# A nanobody against an ArsR family protein, one substitution at a time

The target was a putative ArsR family regulatory protein from Pseudomonadota: MSIDLDEIIKALAHPVRRDILNWLKDPKVQFPEQVHNHEYGICAGQIDQRCGLSQSTVSAHLATLQRAGLISSQKAGQWHFFRRNEDVIQAFIQAITEELSLPQ

The binder began as this nanobody: QVQLQESGGGLVQAGESLRLSCAASGGSGRILAMGWFRQAPGKEREFVASINLATGETYAMDFVKGRFTISRDNSKNTLYLQMNSLKPEDTAVYYCAALVRVPNGNRTYEVDYWGQGTQVTVSS

Let's start with the site, numbering each chain sequentially rather than by an antibody scheme. The target offered three stretches. Its V35 to Y40 segment faced mainly the nanobody's framework, its C43 to Q55 segment lay by CDR3, and its A76 to W79 turn met the framework and all three CDRs.

Every structure and binding effect here was a model prediction, and experiments might show something different. Each step made one substitution in the nanobody and was compared with the parent sequence, the best design up to then.

## 1. L99I

The prediction for L99I: strongly affinity-reducing. In CDR3, L99 had rested against target Q78 and W79, but with isoleucine the nanobody could not be placed reliably. The two side chains are the same size, so the trouble probably lay in branching next to the backbone.

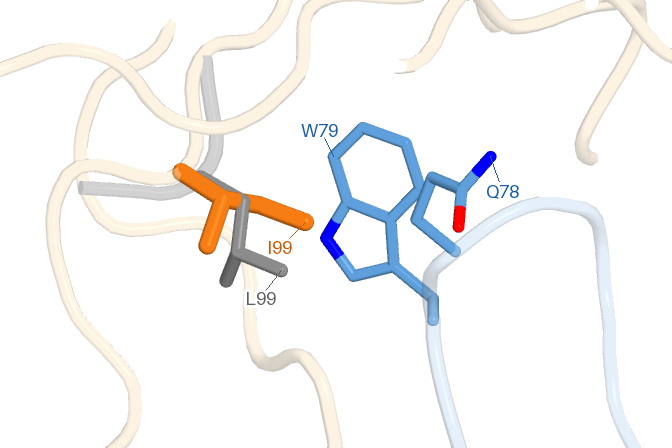
L99I laid onto the parent's pose beside target Q78 and W79, with the old side chain gray, the new one orange and target residues blue. Dashes in these pictures mark polar contacts in a single prediction; the description keeps to bonds found in a majority of the models.

## 2. D112E

The D112E change seemed to help predicted binding. This CDR3 carboxylate kept its hydrogen bonds to target H36 and W79 and now also leaned against H36, perhaps thanks to the extra methylene. Nanobody Y59 gained contact with target A76. This variant became the parent sequence.

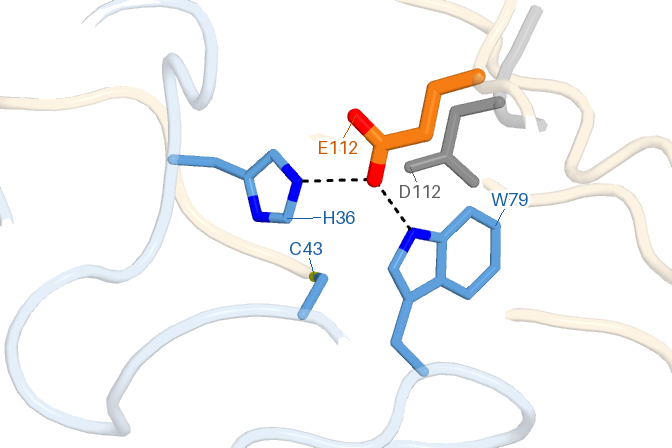
D112E with target H36, C43 and W79.

## 3. V111I

The computed effect of V111I on binding was very detrimental. In CDR3, V111 had only grazed target Q49, and isoleucine found no lasting partner. Framework E44 and R45 lost contact with target H36, and the backbone of nanobody F47 lost its hydrogen bond to target N37.

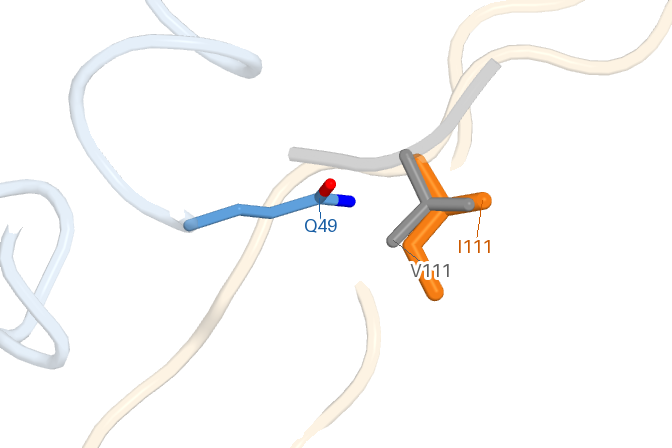
V111I with target Q49.

## 4. R107L

Let's talk about R107L. It badly hurt predicted binding. Leucine preserved this CDR3 position's contacts with target L53 and S54, but not arginine's hydrogen bond to the backbone of target G52. That suggested the target loop needed a donor, which a hydrocarbon side chain cannot supply.

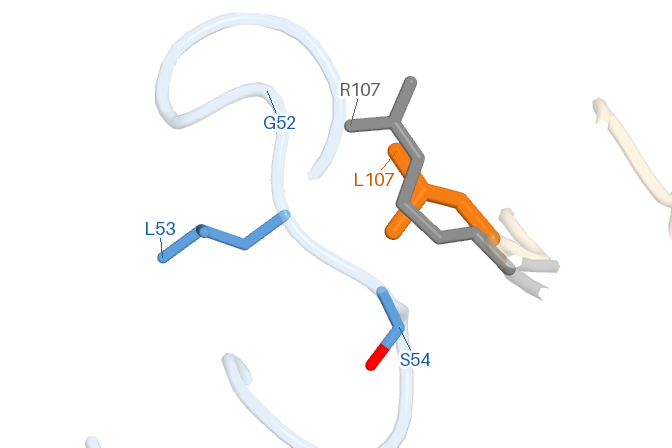
R107L with target G52, L53 and S54.

## 5. Y59D

The prediction for Y59D: affinity-reducing. The CDR2 tyrosine had covered target A76 and G77. Aspartate stayed against G77 and hydrogen-bonded to its backbone, but gave up A76. The new bond apparently did not make up for the ring's broad surface.

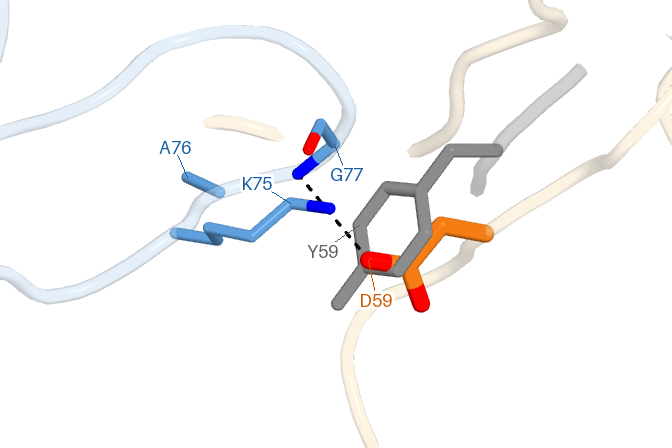
Y59D with target K75, A76 and G77.

## 6. A33H

The A33H change seemed to hurt modelled binding a great deal. Both residues touched target Q78 from CDR1, but with histidine, framework E44 and R45 let go of target H36. A bulky ring in place of a methyl group may have shifted how the nanobody sat.

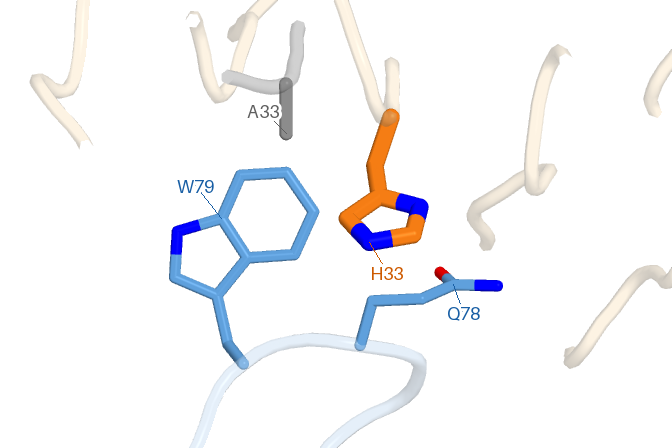
A33H with target Q78 and W79.

## 7. Y59F

The predicted effect of Y59F on binding was sharply unfavorable. Phenylalanine still covered target A76 and G77, although framework E44 fitted less closely against target H36 and H38. The missing hydroxyl had shown no hydrogen bond to the target, so the local contacts left this loss unexplained.

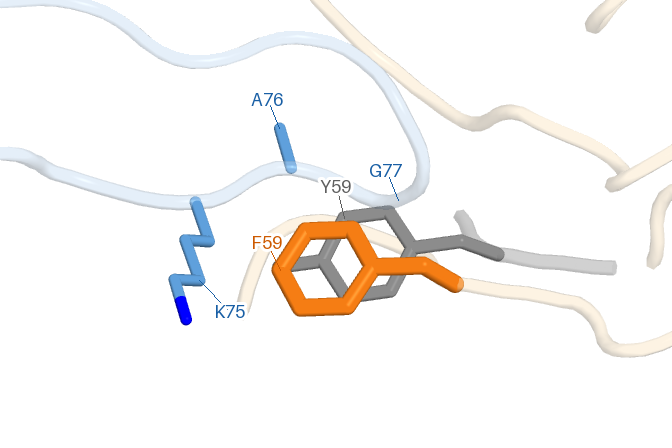
Y59F with target K75, A76 and G77.

## 8. V111T

Let's turn to V111T. It greatly weakened computed binding. Where valine had brushed target Q49, threonine hydrogen-bonded to target Q46, while nanobody E112 stopped leaning on target H36. With both a larger and a more polar replacement faring poorly, valine's job may have been to support CDR3's shape.

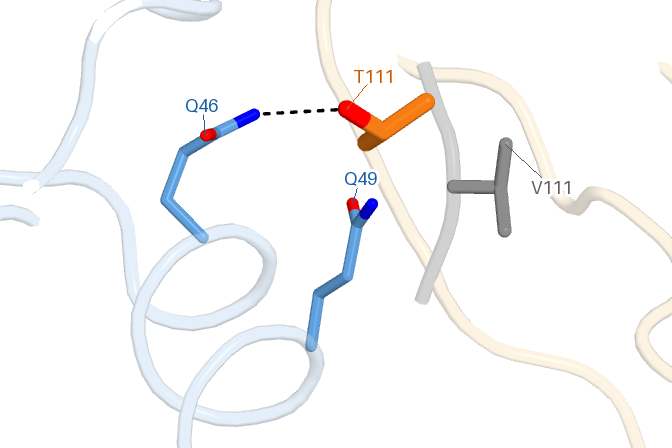
V111T with target Q46 and Q49.

## 9. G35T

For G35T, the prediction was a large drop in affinity. This CDR1 glycine had made only glancing contact with target W79, and threonine yielded no dependable binding arrangement. Having no side chain here probably left room for the target's indole ring.

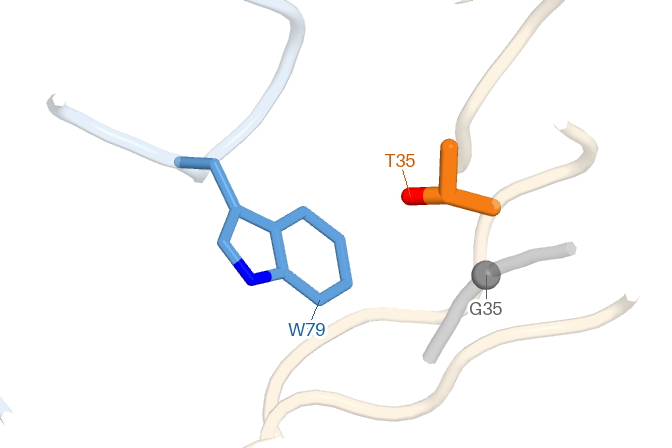
G35T with target W79.

## 10. Y109F

The Y109F change seemed to do serious harm to predicted binding. The CDR3 tyrosine had skimmed target L53, and phenylalanine settled more firmly against it. Meanwhile, the framework lost contacts with target H36 and N37. Why the hydroxyl mattered was unclear.

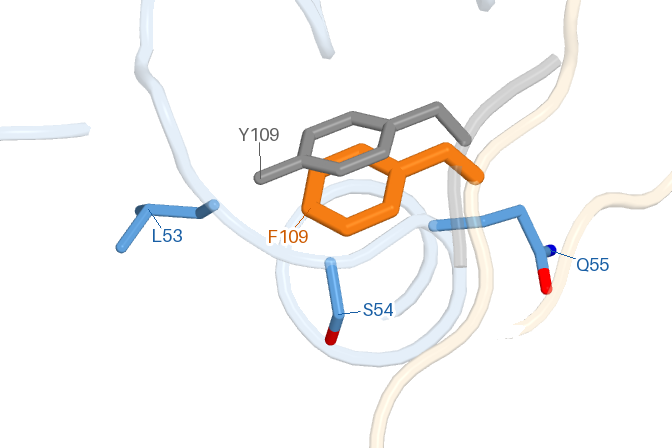
Y109F with target L53, S54 and Q55.

## 11. T108I

The computed effect of T108I on binding was favorable. This CDR3 residue kept its backbone pairing with target Q55, and its backbone gained a hydrogen bond to target S54. The side chain presumably acted indirectly, perhaps by favoring an extended conformation. T108I joined D112E in the parent sequence.

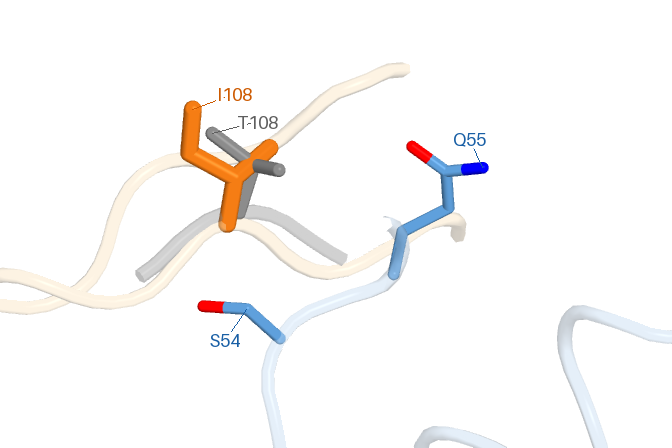
T108I with target S54 and Q55.

## 12. N52D

Let's talk about N52D. It hurt predicted binding severely. In CDR2, aspartate retained asparagine's contact with target Q78 and even added a hydrogen bond to it, but framework contacts with target H36 and N37 fell away. Partly burying a charge may have cost more than the bond returned.

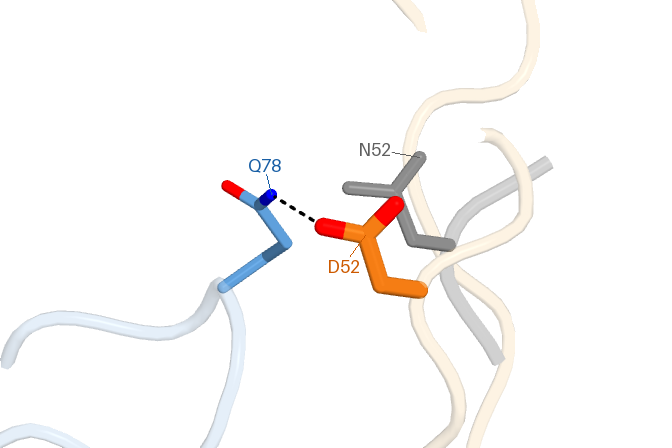
N52D with target Q78.

## 13. R107K

The prediction for R107K: roughly affinity-neutral. Like arginine, lysine hydrogen-bonded to the backbone of target G52 and lay against target S54. Set beside the leucine result, this pointed to a need for a long, positively charged donor. The parent sequence kept R107.

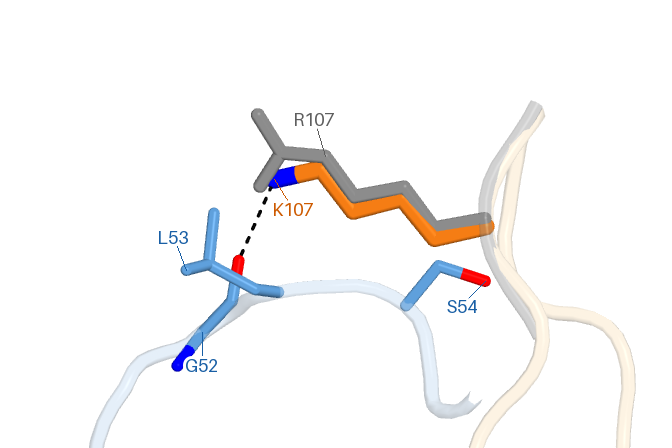
R107K with target G52, L53 and S54.

## 14. L99Q

The L99Q change seemed to damage modelled binding heavily. Leucine had fitted against target Q78 and W79, whereas glutamine, like isoleucine, gave no trustworthy complex. This position appeared to need both leucine's shape and its nonpolar character.

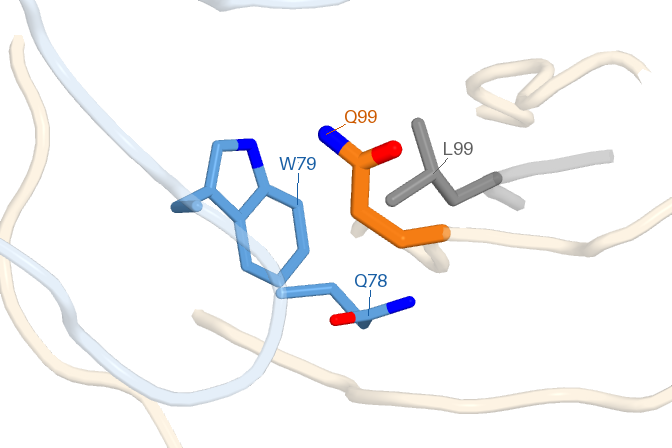
L99Q with target Q78 and W79.

## 15. Y109N

The predicted effect of Y109N on binding was strongly detrimental. Tyrosine had lightly touched target D48, G52 and L53. Asparagine hydrogen-bonded to the L53 backbone, but framework E44 and R45 lost target H36. As with phenylalanine, a firmer local contact did not make a better design.

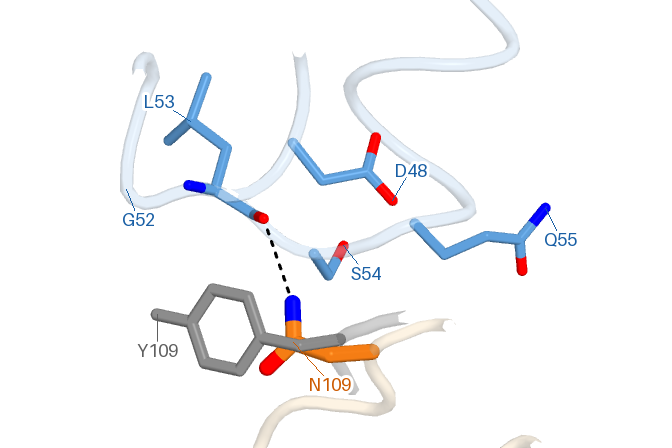
Y109N with target D48, G52, L53, S54 and Q55.

## 16. S50T

Now consider S50T. It cut computed binding sharply. Serine and threonine both met target W79 from CDR2, but the variant lost framework hydrogen bonds to target N37. The added methyl group may have crowded the indole and nudged the partners out of alignment.

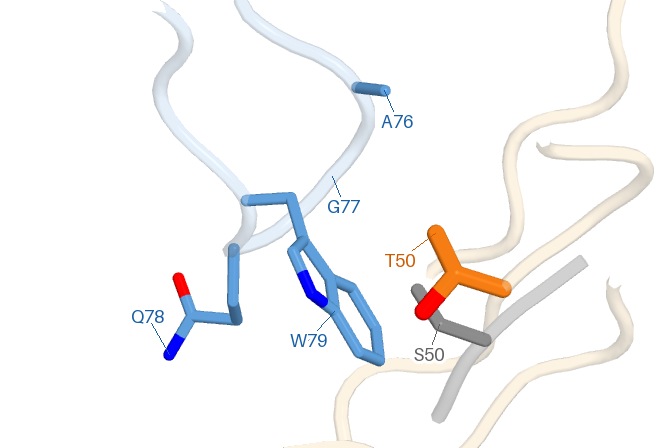
S50T with target A76, G77, Q78 and W79.

## 17. S50G

The prediction for S50G: much lower affinity. Glycine gave up serine's contact with target W79, and the same framework hydrogen bonds disappeared. Taken with threonine, this suggested a space closely matched to serine's size.

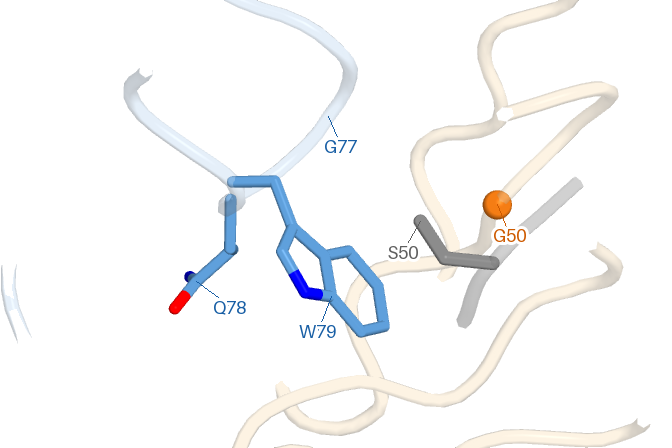
S50G with target G77, Q78 and W79.

## 18. E110Y

The E110Y change seemed to hurt predicted binding. In CDR3, E110 had sat near another negative charge, target D48. Tyrosine removed that pairing and lay against target Q55, but nanobody I108 lost its backbone hydrogen bond to target S54. That loss may have outweighed any relief from repulsion.

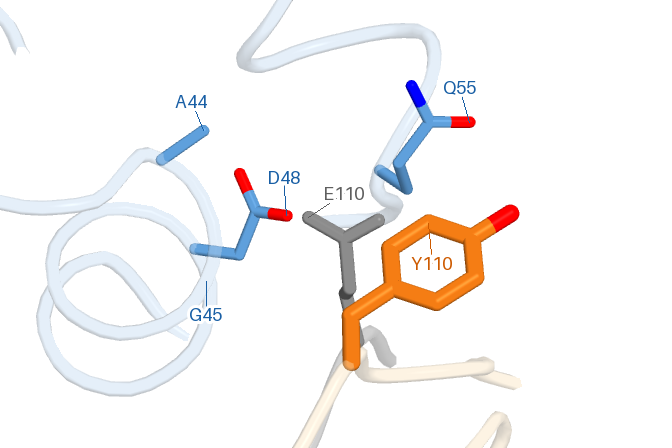
E110Y with target A44, G45, D48 and Q55.

## 19. M34W

The modelled effect of M34W on binding was highly unfavorable. In CDR1, methionine had scarcely reached target W79, and tryptophan made no consistent target contact. Framework contacts with target H36 and N37 were lost too. This position usually points into a nanobody's core, so the large ring may have distorted the fold.

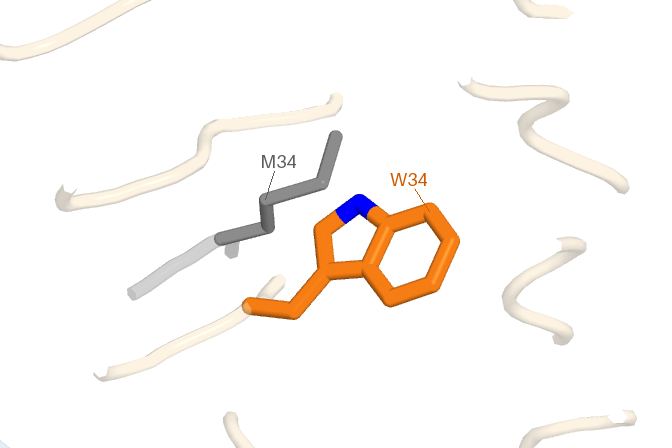
M34W, with no target residue near enough to be drawn.

## The resulting design

The best design carried D112E and T108I: QVQLQESGGGLVQAGESLRLSCAASGGSGRILAMGWFRQAPGKEREFVASINLATGETYAMDFVKGRFTISRDNSKNTLYLQMNSLKPEDTAVYYCAALVRVPNGNRIYEVEYWGQGTQVTVSS

It was predicted to bind better than the starting nanobody, with moderate confidence in the modelled interface.

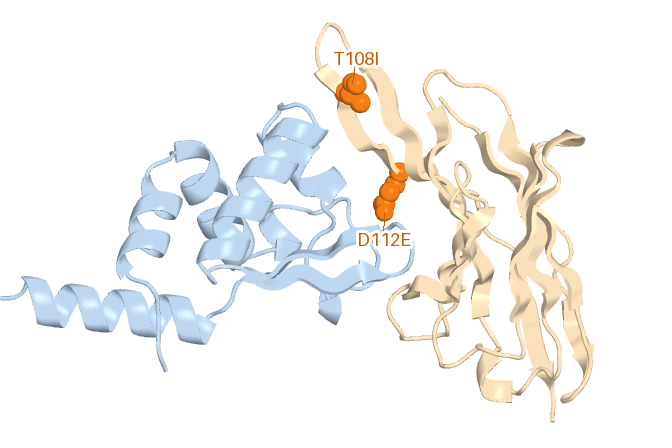
The whole final complex, with the target pale blue, the nanobody pale orange and its E112 and I108 side chains as orange spheres.

So what did this target want? Around target Q78 and W79, the predictions favored a closely fitted cradle. The nanobody supplied leucine at 99, small residues at A33, G35 and S50, and a neutral amide at N52, with Y59 covering target A76 and G77. Nanobody F37, F47 and A97 also lined target W79, while E44, R45 and W114 held the target's V35 to H38 stretch, though none of these six was varied.

Along CDR3, the predictions favored glutamate at 112 to bridge target H36 and W79, isoleucine at 108 with its backbone bonded to target S54 and Q55, and arginine or lysine at 107 to reach target G52.

They disfavored added bulk around the cradle, removing the hydroxyl from nanobody Y59 or Y109, and the replacements tried at its M34, E110 and V111, however little those residues touched the target. They also argued against trusting a new hydrogen bond on its own: every substituted side chain that gained one belonged to a design predicted to bind less well, usually with framework contacts lost at target H36 and N37.